The surface covered by this nanobody lay on the ferredoxin subunit of a naphthalene 1,2-dioxygenase/anthranilate 1,2-dioxygenase system from Alcaligenaceae. It was formed mainly by β-strands near the two ends of the chain, with adjoining loops and a short helix, and it mixed hydrophobic and acidic side chains. All structures here were computed, and each outcome reflects a predicted interface rather than a measured affinity.

Target sequence: MTPPDDWREACLSNDLPEAGTLAVTLDEQVFCLYRVEGATYATADRCSHGRGSLSEGILEAHTIECPFHQGCFDIRTGAPTALPCNRPVKTYATREADGVVWLNTSPRDVAGQP

Starting nanobody, numbered sequentially rather than by an antibody scheme: QVQLQESGGGLVQAGGSLRLSCAASRSDIRPFRRNWYRQPPGMQRELVATILSSGYTSYADSVKGRFTISRDRARNTVYLQMNSLKPEDTGVYYCNALTYDSDFRSSDDYWGQGTQVTVSS

The nanobody's CDR1 and CDR2 lay over target E9, L12 and V100, with CDR2 extending to D15, while CDR3 reached target T2, D98 and W102. Each step altered the best nanobody so far, called the template, beginning with the starting design.

## Step 1: Y56F

The CDR2 substitution Y56F was predicted to impair binding severely. Y56 had rested against target A10, C11 and V24 and hydrogen-bonded to D15. Phenylalanine kept the ring but lacked the hydroxyl, and the variant could not be placed reliably on the target. The bond to the carboxylate probably helped anchor the loop. The template was unchanged.

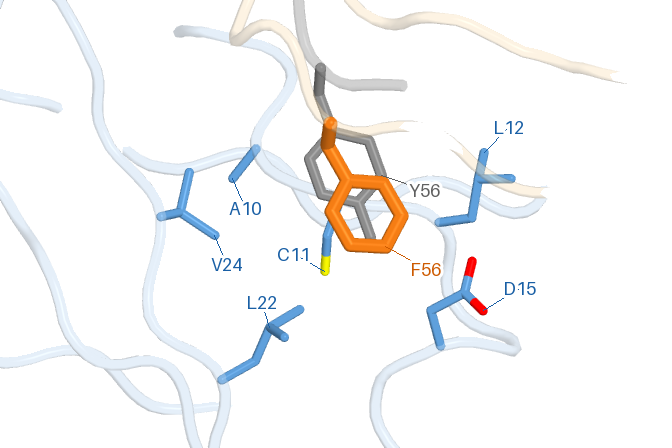
Y56F near target A10, C11, D15 and V24, with the old side chain in gray, the new one in orange and target residues in blue. Only one of the repeated predictions is pictured each time, with dashes for its possible hydrogen bonds; only those that persist from model to model count as bonds in the text.

## Step 2: S58I

A large predicted loss of binding followed S58I, also in CDR2. The serine had touched target L12 and hydrogen-bonded to D15. Isoleucine might suit a leucine neighbor, but it offers an aspartate no polar partner, which may explain why no dependable complex emerged. S58 was retained.

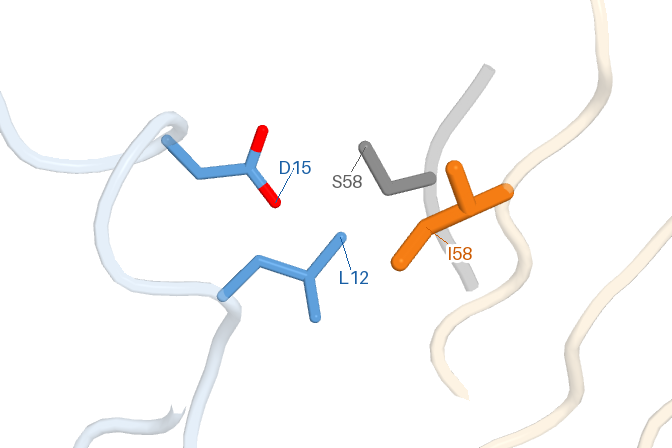
S58I beside target L12 and D15.

## Step 3: L52F and S54A

Together, L52F and S54A in CDR2 were predicted to impair binding greatly. L52 had nestled among target E9, C11, L12 and V100, while S54 hydrogen-bonded to the E9 backbone. The variant's position was uncertain. Crowding by the ring or loss of the hydroxyl could have been responsible, and neither substitution was kept.

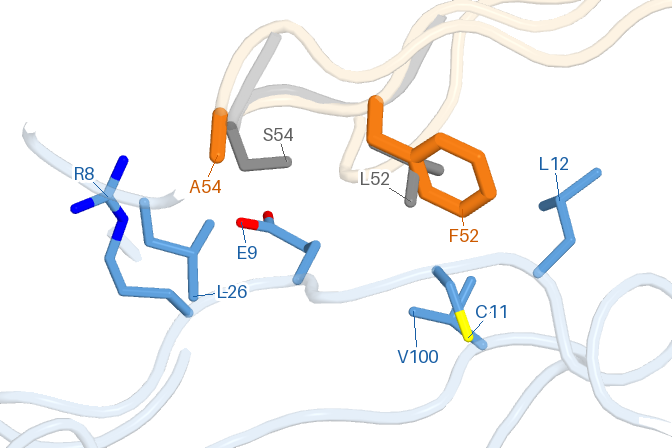
L52F and S54A, overlaid on the earlier design's pose, near target E9, C11, L12 and V100.

## Step 4: S53A and Y100V

Pairing S53A in CDR2 with Y100V in CDR3 was predicted to improve binding. A53 gave up the serine's hydrogen bond to target E9 and only grazed that residue. The new valine lost the tyrosine's bond to target D98 but still met W102. Meanwhile, nanobody F104 gained contacts with target W7, R95 and W102. A smaller residue at position 100 may have let CDR3 settle closer, although neither substitution was tested alone. This variant became the template.

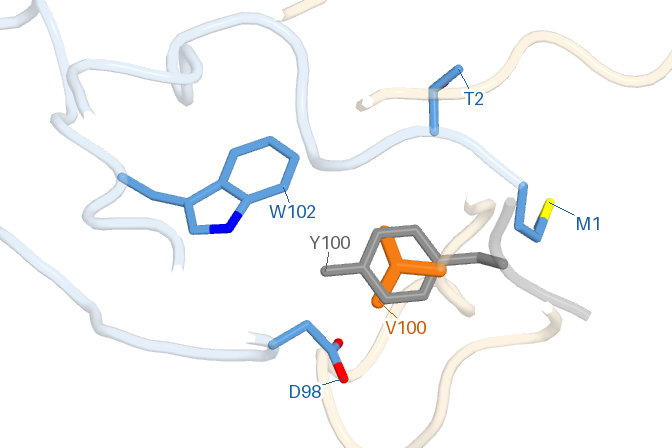
Y100V with target M1, T2, D98 and W102.

## Step 5: S102D

S102D in CDR3 left predicted binding essentially unchanged. Neither serine nor aspartate engaged the target consistently, so the added charge had no evident partner. Contacts from nanobody V100 to target W102 and from nanobody F104 to target W7 disappeared without a clear cost. The template stayed as it was.

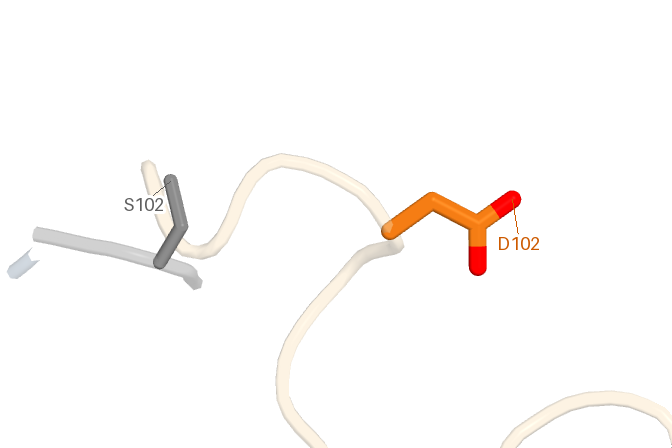
S102D, with the old binder overlaid on the new pose and no target residue near enough to draw.

## Step 6: S58K

With S58K, binding was predicted neither to improve nor to worsen appreciably. Lysine maintained the contact with target L12 and replaced the hydrogen bond to D15 with a salt bridge. Unlike isoleucine, it could serve both neighbors, through its aliphatic stem and charged tip.

Elsewhere, nanobody V100 reached target P3 and the backbone of nanobody D103 bonded to target R95, but nanobody Y56 lost contact with target A10, L22 and V24. These changes may have cancelled out, and the serine remained.

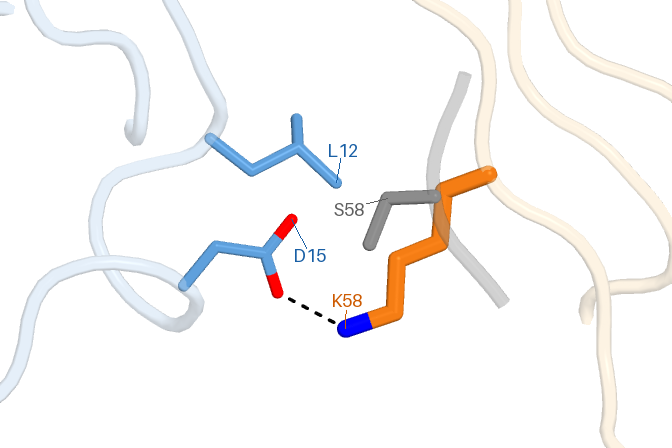
S58K alongside target L12 and D15.

## Step 7: L52V, S58T and S107H

The combination of L52V, S58T and S107H was predicted to impair binding sharply. It shortened the side chain lying against target L12 and V100, added a branch beside target D15, and replaced the CDR3 serine that bonded to target D98. With no credible arrangement of the complex, the cause could not be assigned. All three were discarded.

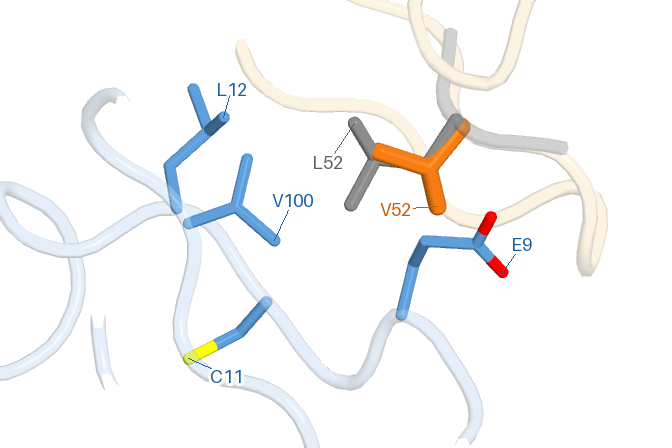
L52V, superimposed on the earlier design's pose, with target E9, C11, L12 and V100.

## Step 8: A53D

A53D was predicted to improve binding. Alanine had made only glancing contact with target E9, and aspartate now put a negative charge near that glutamate. Such a pairing would ordinarily be repulsive, so the contacts did not explain the gain. D53 entered the template.

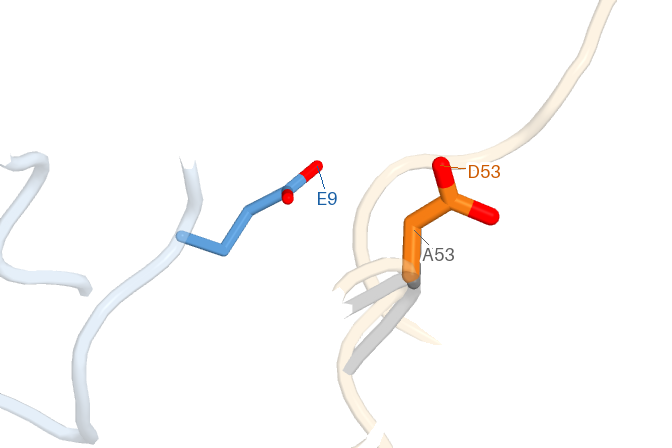
A53D next to target E9.

## Step 9: F104M

Predicted binding changed little with F104M in CDR3. Methionine preserved the phenylalanine's contacts with target R95 and W102, including a backbone hydrogen bond to R95. It did not reach target W7, and nanobody V100 lost its contact with target W102. A long, flexible hydrophobic chain could apparently do much of the ring's work, but the template kept F104.

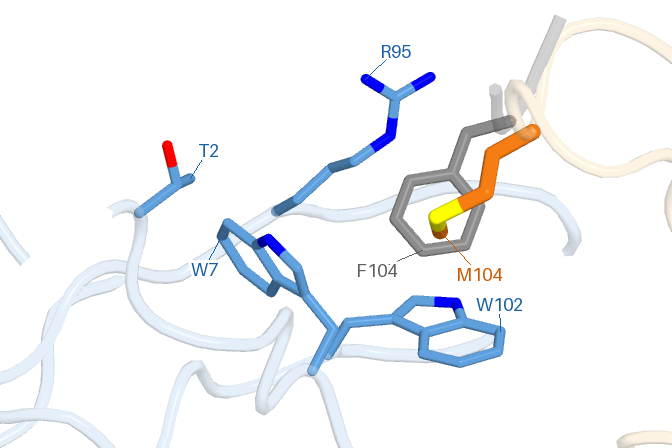
F104M among target T2, W7, R95 and W102.

## Step 10: R33Y and L52E

R33Y in CDR1, combined with L52E, was predicted to impair binding drastically. Both original residues had touched target L12, and R33 had also bonded to the backbone of target D98. The nanobody now adopted a different pose, in which Y33 met target R76 and both new residues interacted with target R108, E52 through a salt bridge. Glutamate was plausibly ill suited to the leucine's partly hydrophobic site beside target E9, though its effect was not isolated. The pair was rejected.

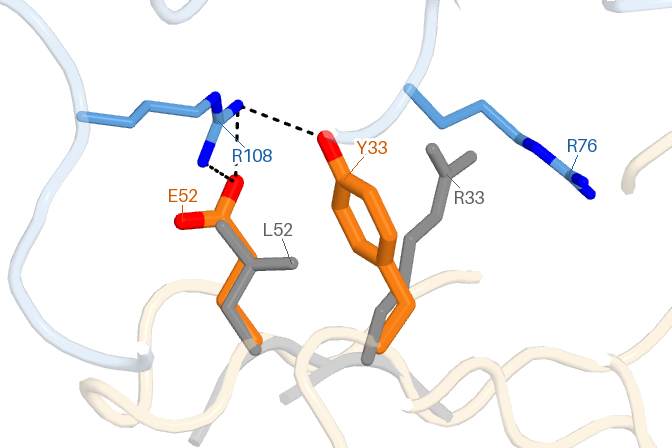
L52E and R33Y near target R76 and R108, with the old binder overlaid on the new pose.

## Step 11: T50F, L52R and S54L

Introducing T50F, L52R and S54L into CDR2 caused a steep fall in predicted binding. T50 and L52 had both lain against target L12, and S54 had hydrogen-bonded with E9. Every replacement was larger, and one added charge to a hydrophobic contact. Crowding was a possible cause, but the modelled complex was too uncertain to show it. None was carried forward.

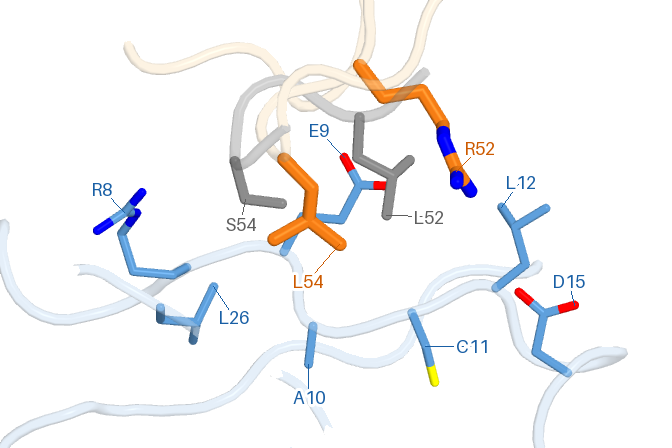
L52R and S54L near target E9, C11, L12 and D15.

## Step 12: I29V, V100I and S102D

Binding was predicted to improve with I29V in CDR1 together with V100I and S102D in CDR3. Position 29 made no lasting target contact before or after. Nanobody I100 kept the valine's contact with target W102 and also reached P3. Where the serine had merely brushed target M1, nanobody D102 lay against M1 and T2 and formed a main-chain hydrogen bond with M1. Nanobody F104 additionally met target A97.

CDR3 thus appeared to fit the target's N-terminus more closely. S102D alone had been neutral on an earlier template, and the gain could not be credited to any one substitution. All three joined the template.

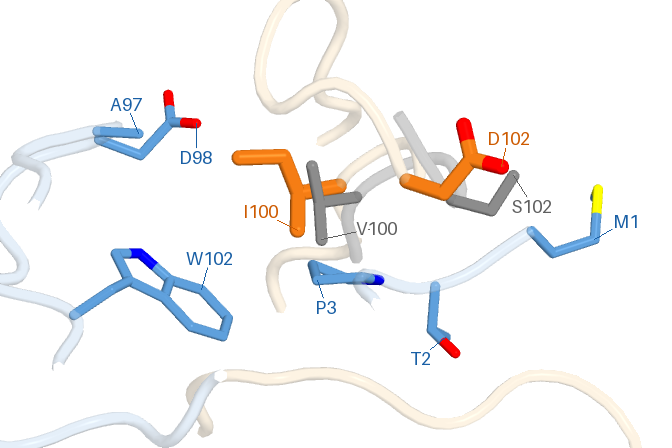
V100I and S102D with target M1, T2, P3 and W102.

## Step 13: L52M, S58N and F104V

The set L52M, S58N and F104V was predicted to impair binding heavily. Methionine altered the shape presented to target L12 and V100, and asparagine changed the polar group facing D15. Valine was probably too short to span target P3, W7, R95, A97 and W102 as the phenylalanine had. No trustworthy model of the complex distinguished these possibilities, and the template stood.

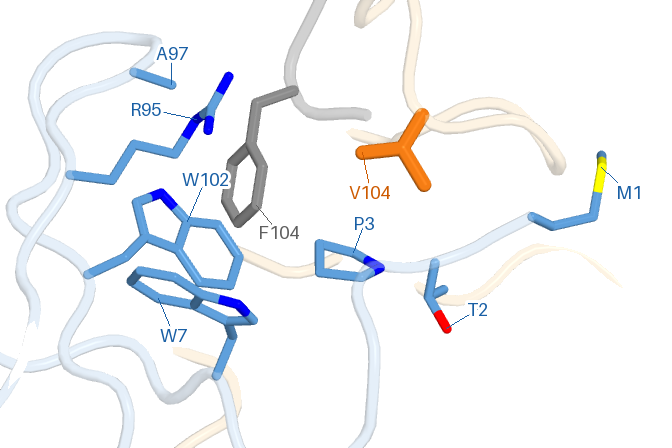
F104V, laid over the earlier design's pose, with target P3, W7, R95, A97 and W102.

## Step 14: L98H

L98H in CDR3 was predicted to impair binding. The leucine had had no regular target partner, whereas histidine touched and hydrogen-bonded to target D98. Nanobody R33 gained a salt bridge to that aspartate, I100 also touched it, and the D53 backbone bonded to target E9. However, nanobody F32 lost its contacts with target E9, D98 and V100. The new polar interactions apparently did not compensate for that packing, so L98 was kept.

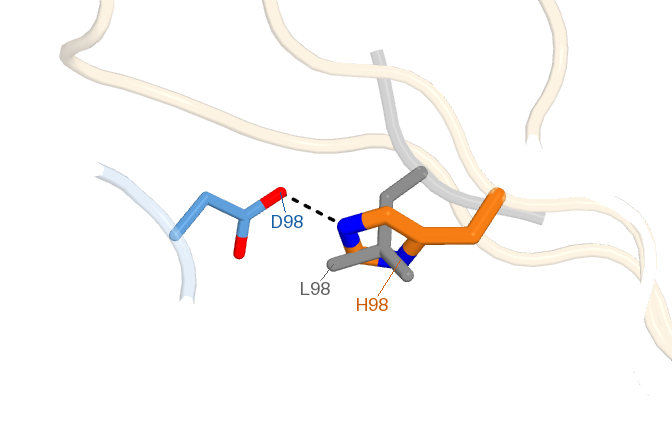
L98H beside target D98.

## Step 15: F32K, Y56T and D102E

Predicted binding was far poorer after F32K, Y56T and D102E, one in each CDR. These removed the ring lying against target V100 and W102, shortened the side chain that reached D15, and lengthened the residue beside M1 and T2. The nanobody found no well-defined position. Losing either aromatic residue could have mattered, but the effects were inseparable, and the variant was dropped.

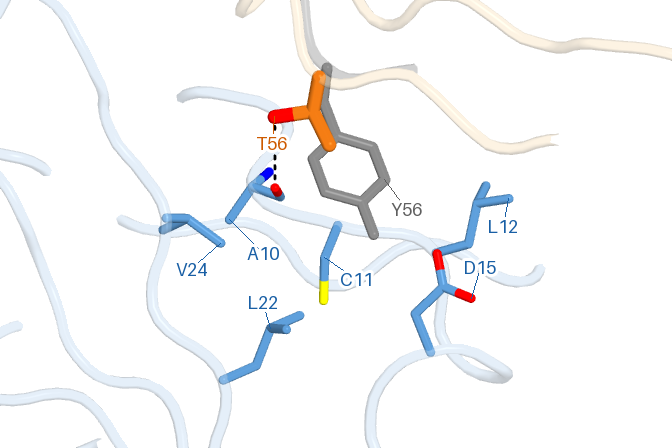
Y56T near target A10, C11, L12 and D15.

## Step 16: Y56F

On the current template, Y56F was predicted to impair binding, though less severely than in step 1. The ring stayed against target A10 and C11 and also touched L12 and D15, but the hydrogen bond to D15 was gone. This supported the inference that the hydroxyl contributed something packing could not replace. Y56 remained.

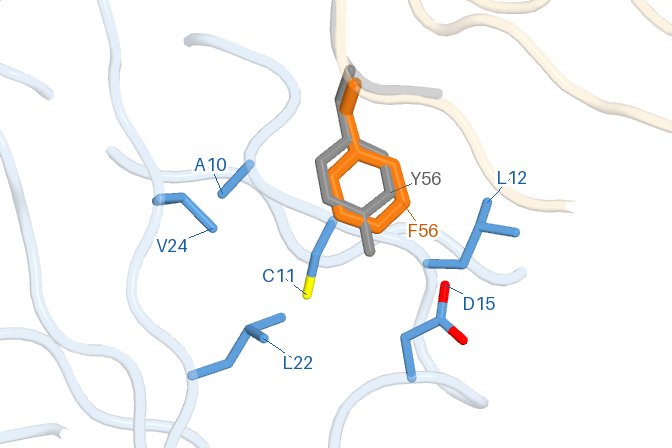
Y56F with target A10, C11, L12 and D15.

## Step 17: F32P

The single substitution F32P was predicted to impair binding profoundly. Phenylalanine had spanned target E9, D98, V100 and W102, whereas proline only skimmed E9. Nanobody R33 gained a salt bridge to target E9 and a contact with V100, and the D53 backbone bonded to E9. Yet nanobody L52 lost target L12, and S54 lost its packing and backbone bond with E9. Removing the ring, perhaps together with proline's backbone constraint, seemed to disturb CDR2 as well. F32 was retained.

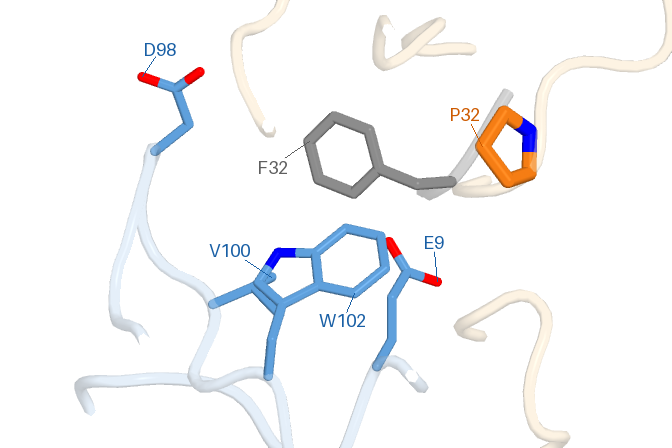
F32P facing target E9, D98, V100 and W102.

## Step 18: S58K and F104Y

Combining S58K with F104Y was predicted to impair binding markedly, leaving no reliable model of the complex. Lysine replaced the serine bonded to target D15, and tyrosine added a hydroxyl to the ring set among target P3, W7, R95, A97 and W102. The earlier tolerance of S58K cast suspicion on that hydroxyl, but the template had since changed and F104Y was never tested alone. Neither was adopted.

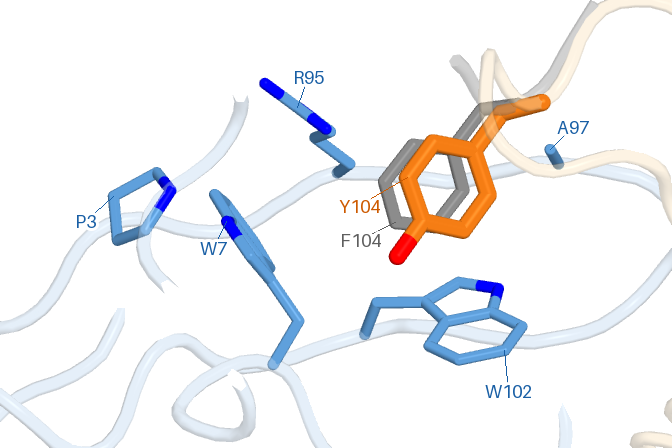
F104Y among target P3, W7, R95, A97 and W102.

## What the predictions favored

The best design came from step 12 and carried I29V, S53D, Y100I and S102D relative to the start. Its interface was modelled with confidence, and its predicted binding was greatly improved.

Final nanobody: QVQLQESGGGLVQAGGSLRLSCAASRSDVRPFRRNWYRQPPGMQRELVATILDSGYTSYADSVKGRFTISRDRARNTVYLQMNSLKPEDTGVYYCNALTIDDDFRSSDDYWGQGTQVTVSS

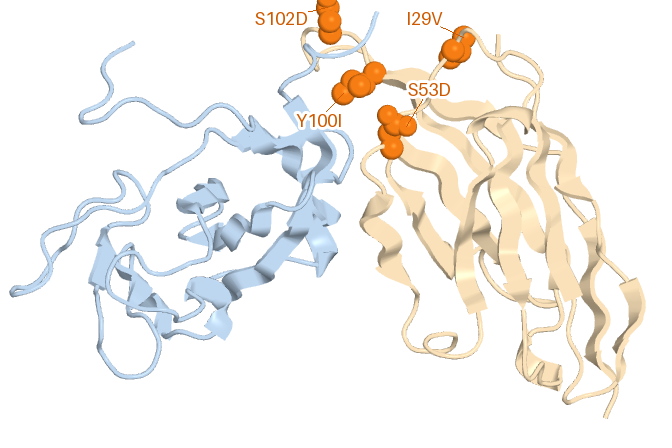
The whole final complex, with the target in pale blue, the binder in pale orange and side chains that differ from the start as orange spheres.

In CDR1 and CDR2, the predictions favored phenylalanine at nanobody position 32, against target V100 and W102, and partners for target D15 at positions 56 and 58. Tyrosine suited position 56, while serine or, on one template, lysine suited position 58. L52 against target L12 and S54 against target E9 also appeared worth preserving, although they were only ever replaced in combinations. Aspartate was preferred to alanine at position 53 for reasons the contacts left unclear.

In CDR3, the favored designs placed a branched aliphatic residue at position 100 against target W102, the backbone of position 102 against target M1, and phenylalanine at position 104 against target W7, R95 and W102, where methionine was also tolerated. The predictions argued against removing the polar groups facing target D15, crowding or charging the CDR2 contact with target L12, and gaining polar bonds at the expense of the packing made by nanobody F32.